The target is the bacterial divalent-cation tolerance protein CutA: MATVMLYVTTRDREEAVRIASTLVEERLIACGNVIDGMESVYWWNGKIEQSKEAILIAKTDRRNIELVTARVVELHTYEKPCVIAVPIEAGHSDYLTWVQRESTAWDDGRVG

The starting nanobody, numbered sequentially along its chain: EVQLVESGGGLVQAGGSLRLSCVASGITLGTGLTAWYRQPPGNERDWVATILADVTQYADSVKGRFTVSRDNAKNTLYLQMNSLEPEDTATYYCWDNKNNIWGQGTLVTVSS

This is the structural model for those sequences.
């Protein structure tokens, strides 16, 4: 059993909340944490760009990485959104168990 | 008014193939998360396969033998089942995550 943290950047707080809400409703993630006020600096088309963005941190079952990524891409306004997975090496076992149970939309019949 | 209707089940010899269909009405499947489950006689319902956008996932017991696909023009979910084994005998159900609805099921019996 393994859990992951997905790091997603969005145009603003409103987009992050909207995506998080949809993913939770669809049980693709257990929870989403939204953080506003991020400054992004990056190369784009040969120029250094700077913009204000928001962060969505989602926690889910490792098996959902591809599903959540595809869903975020559909919901996101960017053509090439940042959606990356970071393994959760360890944590409070009850919490990690909760994460897996709440992010099992497609495996509905497996849990008592 | 919203419903999923499975078809294509029947009796088949071990090693044979079947293609199941699940026609949706009252909703559009689109790229949303949908899945196939099966319930063997006298047992709990088990997850078989999931599709969301172009991402597919399979239970270990069916990997390499079953293929899930979707035809949006026909609003239909498919399960291609090859190299069938007696252990695949079950009632097969399709499920739509967003609406949390199930079809009525279609029985697949695999004889030796």
């Amino acid at each position: 059993m393994a859990t992951v943290m997905l790091y997603v950047t969005t145009r603003d707080r409103e987009e992050a909340v909207r995506i998080a809400s949809t993913l939770v409703e669809e049980r693709l993630i257990a929870c989403g944490n939204v953080i506003d006020g991020m400054e992004s600096v990056y190369w784009w088309n040969g120029k250094i760009e700077q913009s204000k963005e928001a962060i969505l941190i989602a926690k889910t079952d490792r098996r959902n990485i591809e599903l959540v990524t595809a869903r975020v891409v559909e919901l996101h306004t960017y053509e090439k959104p940042c959606v990356i997975a970071v393994p959760i090496e360890a944590g409070h076992s009850d919490y990690l168990t909760w994460v897996q149970r709440e992010s099992t939309a497609w495996d509905d019949g497996r849990v008592g | 008014e919203v419903q999923l209707v499975e078809s294509g089940g029947g009796l088949v010899q071990a090693g044979g193939s079947l293609r199941l269909s699940c026609v949706a009405s009252g909703i559009t499947l689109g790229t949303g998360l949908t899945a196939w489950y099966r319930q063997p006689p006298g047992n709990e319902r088990d997850w078989v396969a999931t599709i969301l956008a172009d991402v597919t996932q399979y239970a270990d017991s069916v990997k390499g033998r079953f293929t899930v696909s979707r035809d949006n023009a026909k609003n239909t979910l498919y399960l291609q089942m090859n190299s069938l084994e007696p252990e695949d005998t079950a009632t097969y159900y399709c499920w739509d995550n967003k609406n949390n609805i199930w079809g009525q099921g279609t029985l697949v019996t695999v004889s030796s």

All structures and binding effects described here were computed, and none was measured.

## Trial 1: L33F+N97R

L33F+N97R was expected to hurt binding severely. In the starting nanobody, L33 in CDR1 rested against target L28, and N97 in CDR3 hydrogen-bonded to the backbone of target E26. The variant could not be placed reliably on CutA. Both replacements added bulk, so crowding was plausible, but neither could be blamed alone.

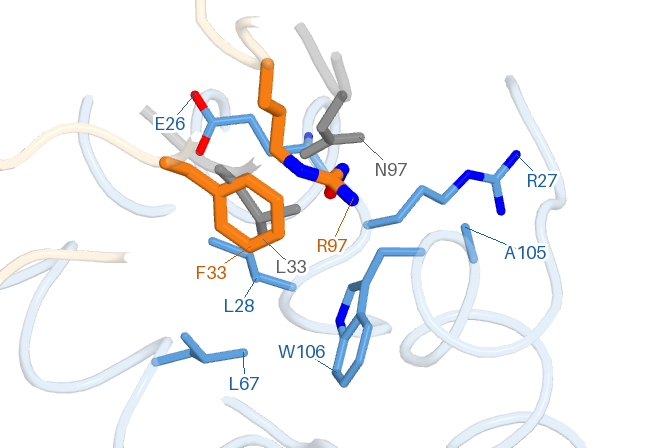
L33F+N97R near target E26, L28 and W106, with old side chains in gray, new ones in orange and target residues in blue. Here and below, any dashes link polar atoms that lie close in one sampled model; the text follows the consensus of the predictions, so the two can differ.

## Trial 2: T31I+T50S

The pair T31I+T50S was also expected to hurt badly. T31 in CDR1 had hydrogen-bonded to target E74, which an isoleucine side chain cannot do. T50 in CDR2 had touched target L67 and W106, and serine offers those hydrophobic residues less surface. Either loss might have mattered, but no dependable binding pose emerged.

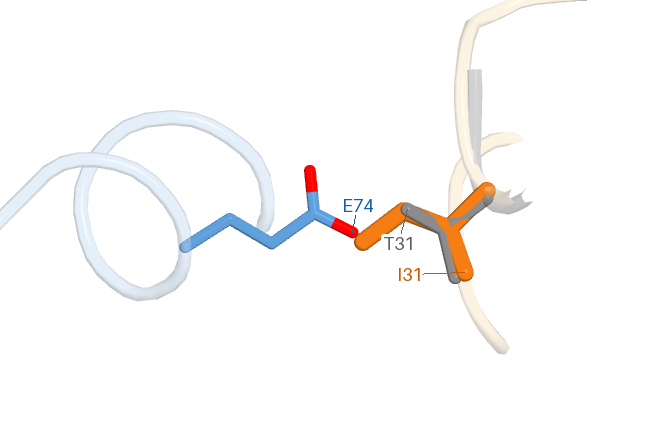
T31I beside target E74, with the variant laid onto the parent's pose.

## Trial 3: T50L+K98R

T50L+K98R was expected to help, and this variant became the parent sequence. Leucine met target L67 and W106 as threonine had, but with a larger, wholly nonpolar side chain. In CDR3, K98 had made no lasting contact, whereas R98 formed a salt bridge with target E26, albeit near the positive target R71. Either gain could have outweighed the loss of binder L33's contact with target L28 and binder L52's with target A70.

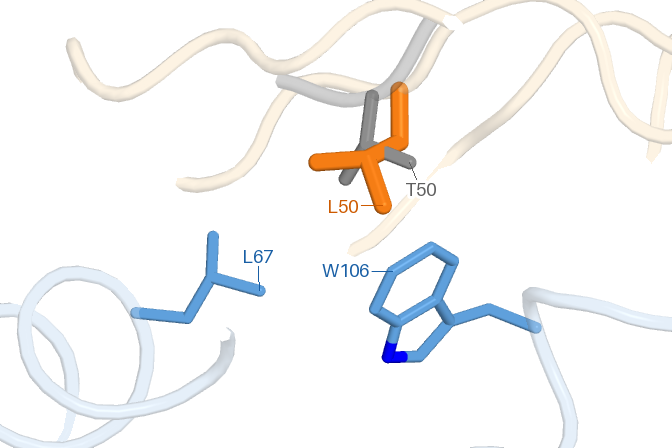
T50L beside target L67 and W106.

## Trial 4: V55I+N100D

With V55I+N100D, the change was expected to hurt considerably. Isoleucine in CDR2 lay against target E66 and L67, just as valine had. N100 in CDR3 had only grazed target V111 and G112, while D100 hydrogen-bonded to the G112 backbone. These contacts did not explain the decline, and an added hydrogen bond evidently did not guarantee a better design.

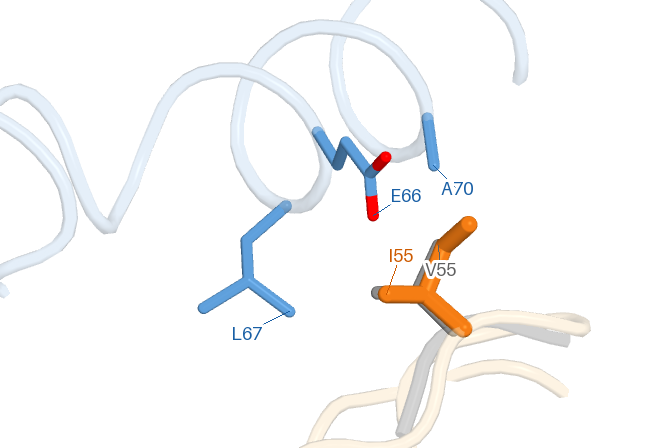
V55I next to target E66, L67 and A70.

## Trial 5: T31V+N100Y

T31V+N100Y was expected to hurt greatly, and its position on the target was uncertain. Valine has threonine's shape but lacks the hydroxyl that bonded to target E74. Tyrosine put a large ring where N100 had merely brushed the target's last residues, V111 and G112. The two effects could not be separated.

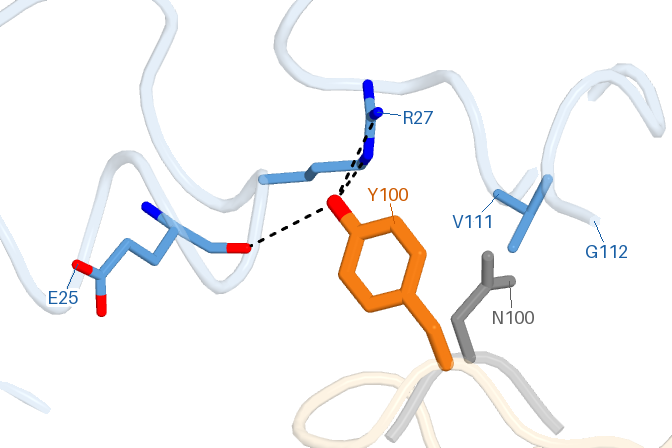
N100Y with target E25, R27, V111 and G112.

## Trial 6: A53L+N97S

A53L+N97S was expected to hurt, though less than the earlier setbacks. In CDR2, leucine pressed against target A70 and E74, which alanine had hardly reached, and S97 kept the hydrogen bond to the target E26 backbone. However, binder T31 traded its bond with target E74 for a backbone bond to target R71, and binder L52 left target L67. The added bulk may have displaced its neighbors.

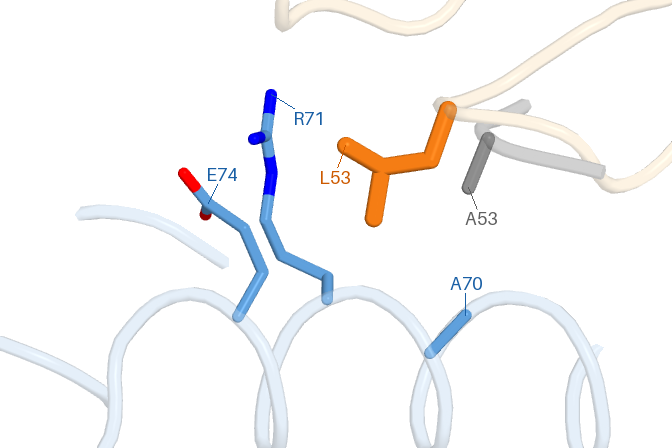
A53L beside target A70, R71 and E74.

## Trial 7: L33P+N100H

The replacements L33P+N100H were expected to hurt substantially. Both old side chains had made only glancing contact, L33 with target L28 and N100 with target V111 and G112, yet the variant had no trustworthy pose. Proline restricts the backbone and removes its amide hydrogen, so it may have distorted CDR1, although the histidine could also have contributed.

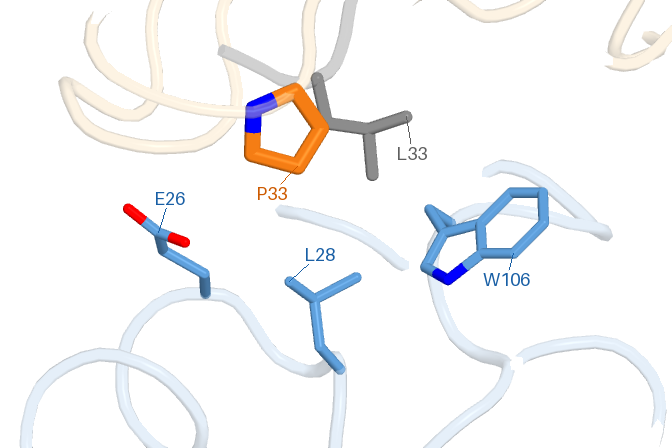
L33P near target E26, L28 and W106.

## Trial 8: L52Y

On its own, L52Y was expected to hurt severely. L52 in CDR2 had nestled among target L28 and the helix residues L67 and R71. With tyrosine there, the nanobody could no longer be positioned with confidence. The site probably suited a compact aliphatic side chain better than a rigid ring with a polar tip.

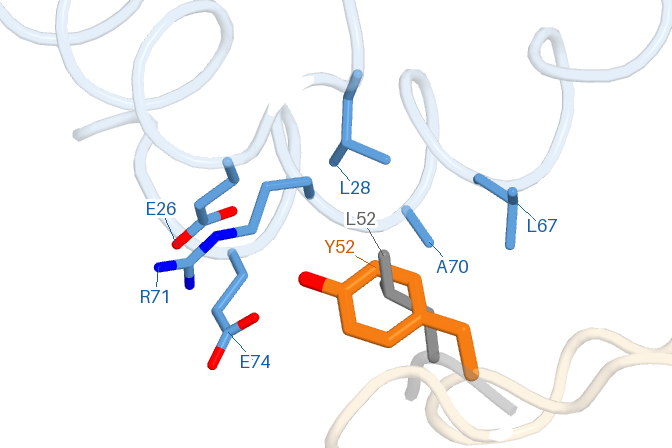
L52Y among target L28, L67, A70, R71 and E74.

## Trial 9: L50I+V55I

L50I+V55I was expected to hurt a great deal. In the parent sequence, L50 covered target L67 and W106, and V55 touched target E66 and L67. Both replacements were conservative, yet no reliable pose remained. V55I had also been part of trial 4, which cast suspicion on its extra carbon without isolating it.

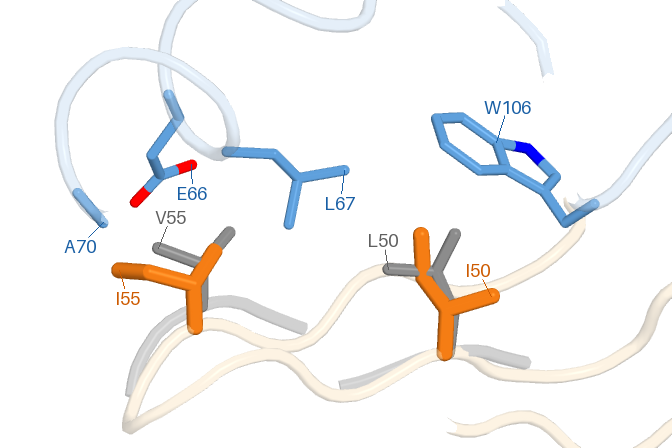
L50I+V55I near target E66, L67, A70 and W106.

## Trial 10: T34K

T34K was expected to help and was carried into the parent sequence. Neither threonine nor lysine at this CDR1 position made sustained contact with CutA. Elsewhere, the backbone of binder G32 took over from T31 in bonding to target E74, and binder L52 moved from target L28 to A70. Binder Q57 lost its bond to the target R63 backbone. The benefit was presumably indirect, perhaps through a reshaped CDR1.

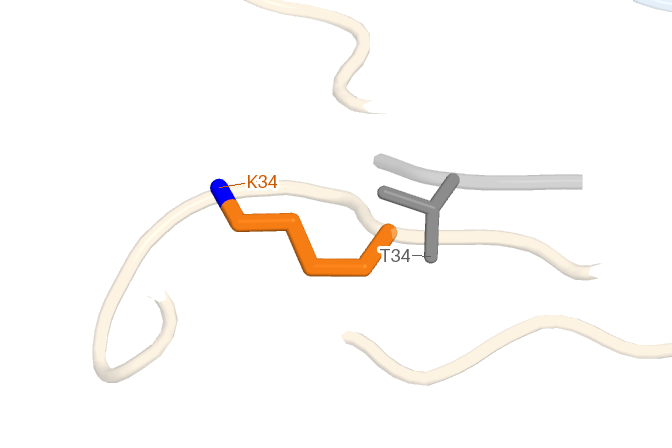
T34K, with no target residue close enough to be drawn.

## Trial 11: L50D+V55N

The combination L50D+V55N was expected to hurt heavily, and it gave no credible pose. L50 had lain against target L67 and W106, and V55 against target E66. Both hydrophobic side chains became polar. Aspartate seemed especially ill suited, since burying a charge against leucine and tryptophan costs hydration without supplying a partner.

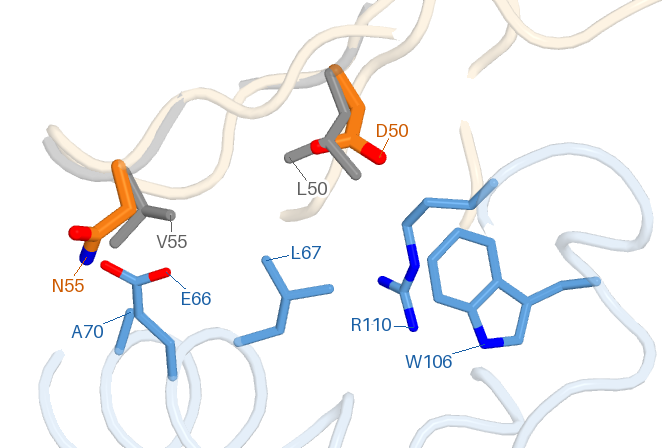
L50D+V55N near target E66, L67 and W106, with the variant laid onto the parent's pose.

## Trial 12: G32Q

The single replacement G32Q was expected to hurt greatly. Glycine's backbone bond to target E74 disappeared, and glutamine leaned on target R71 instead. Older contacts returned, from binder T31, L52 and Q57 to target E74, L28 and R63 respectively, while binder N97 lost its packing against target E26. A side chain here apparently undid much of the arrangement that came with T34K.

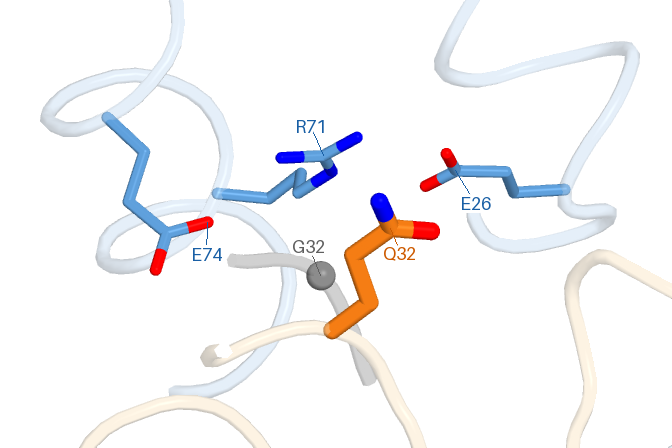
G32Q with target E26, R71 and E74.

## Trial 13: L33W+N97R

L33W+N97R was expected to hurt by a wide margin. L33 had by now been touching target W106; tryptophan kept that contact, reached target L28 and E26, and bonded to the E26 backbone. R97 still touched E26 but bonded to the target E25 backbone instead. Despite further gains by framework residues, binder R98 lost the salt bridges it had been making with both glutamates. The larger side chains may have crowded it out.

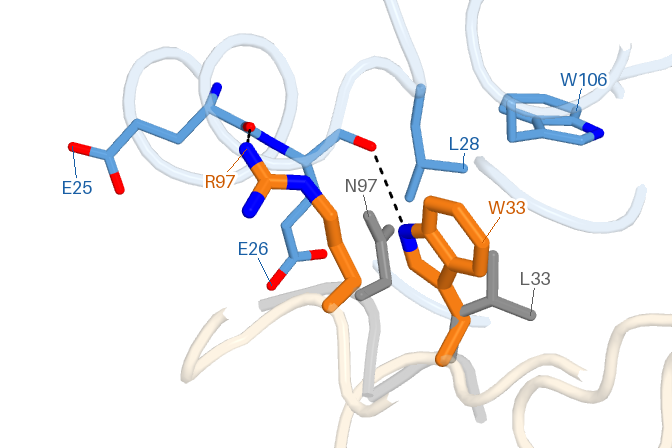
L33W+N97R beside target E25, E26, L28 and W106.

## Trial 14: K34N+L50T

Together, K34N+L50T were expected to hurt sharply. Asparagine, like lysine, made no persistent target contact, while the smaller T50 kept target L67 but lost W106. Binder T31 again replaced G32 as the partner of target E74. Binder L33 and L52 regained target L28, and L52 left target L67 and A70. Both replacements removed residues from earlier improvements, so either could have been responsible.

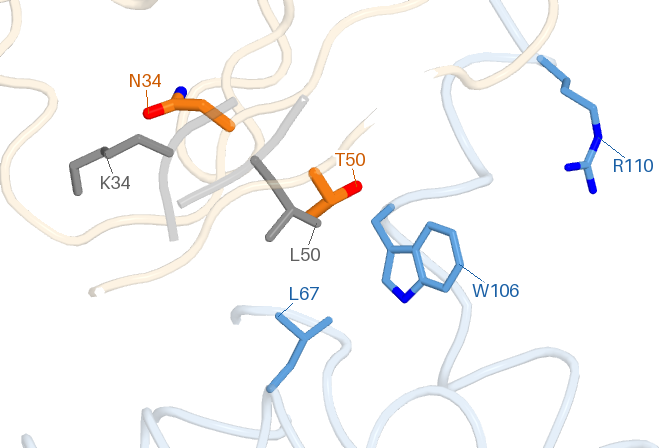
K34N+L50T, shown with target L67, W106 and R110.

## Trial 15: L50I+Q57R

L50I+Q57R was expected to help, and both replacements entered the parent sequence. Isoleucine preserved leucine's contacts with target L67 and W106. In CDR2, Q57 had touched target L67 and hydrogen-bonded to target E66. R57 kept L67, formed a salt bridge with E66 and bonded to the target R63 backbone. Binder T31 also gained contact with target E74, and the binder N97 backbone bonded to target R110.

The new charge pair was a plausible source of the gain, though it was not tested alone. Isoleucine was evidently tolerated at position 50, adding to the suspicion about V55I in trial 9.

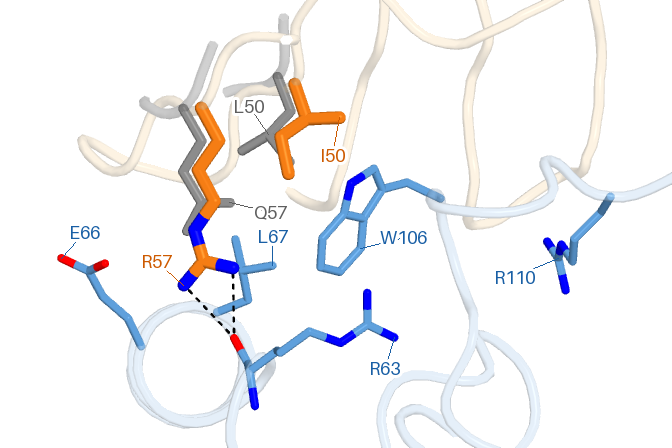
L50I+Q57R with target R63, E66, L67 and W106.

## Trial 16: L52H

L52H was expected to hurt badly. Leucine had fitted against target L67, A70 and R71, whereas the histidine variant could not be placed with any certainty. As with tyrosine, a flat and partly polar ring seemed a poor match for this stretch of helix.

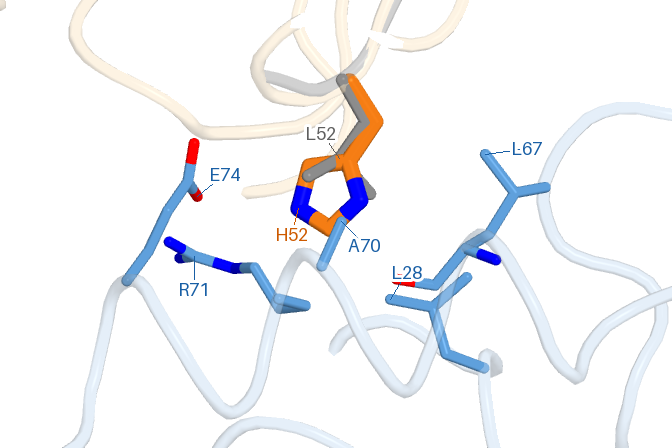
L52H near target L67, A70 and R71, with the variant laid onto the parent's pose.

## Trial 17: A53P

By itself, A53P was expected to hurt severely, leaving no dependable pose. Alanine had only skimmed target A70 and E74, so lost contact was an unlikely cause. Proline may instead have bent CDR2 and moved the adjacent binder L52 out of place.

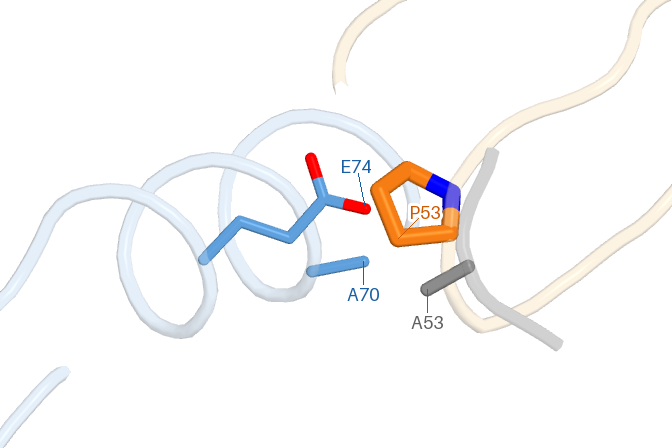
A53P near target A70 and E74, with the variant laid onto the parent's pose.

## Trial 18: I50M+R98N

I50M+R98N was expected to hurt, though not drastically. Methionine retained target L67 but lost W106, which isoleucine had also touched. N98 still lay against target E26 but gave up arginine's salt bridges to target E25 and E26. Removing the positive charge near target R71 evidently did not make up for the combined losses.

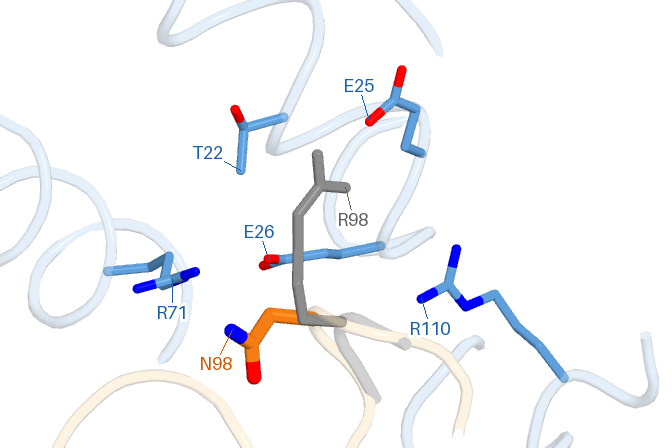
R98N near target E25, E26 and R71.

## What CutA wants from a binder

The best design came from trial 15 and carried T34K+T50I+Q57R+K98R. It was predicted to bind far better than the starting nanobody, with a confidently modelled interface.

Its sequence: EVQLVESGGGLVQAGGSLRLSCVASGITLGTGLKAWYRQPPGNERDWVAIILADVTRYADSVKGRFTVSRDNAKNTLYLQMNSLEPEDTATYYCWDNRNNIWGQGTLVTVSS

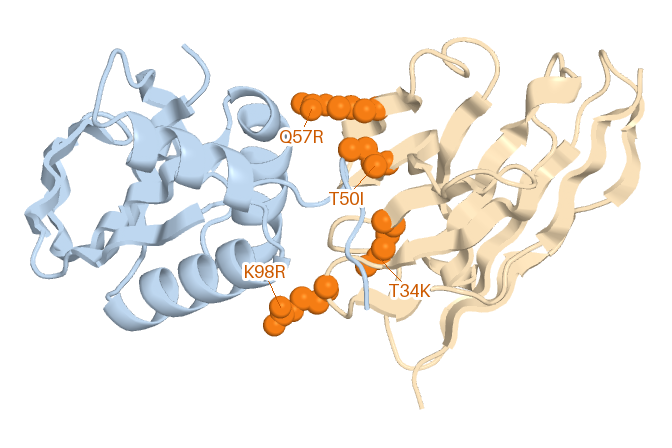
The final complex, with the target pale blue, the binder pale orange and side chains that differ from the start as orange spheres.

The predictions favor a hydrophobic center over target L67 and W106. That means leucine or isoleucine at binder position 50, touching both, with L52 and V55 along the target helix. Binder L33, W47 and W95 also meet W106, and binder Y37 bonds to its backbone.

Around this center, they favor positive side chains facing the target's glutamates: binder R57 for E66, and R98 for E25 and E26. Each arrived with a second replacement, so their individual value remains an inference. Binder N97 links the target E26 backbone and R110. In CDR1, the predictions favor glycine at 32, whose backbone bonds to target E74, and lysine at 34, which appears to act indirectly.

The clearest things to avoid, each tested singly, are tyrosine or histidine at binder position 52, proline at 53 and glutamine at 32. Paired replacements also argue against rings at 33, arginine at 97, polar residues at 50 and departures from valine at 55. Extra contacts were not enough when they came at the cost of the existing packing and salt bridges.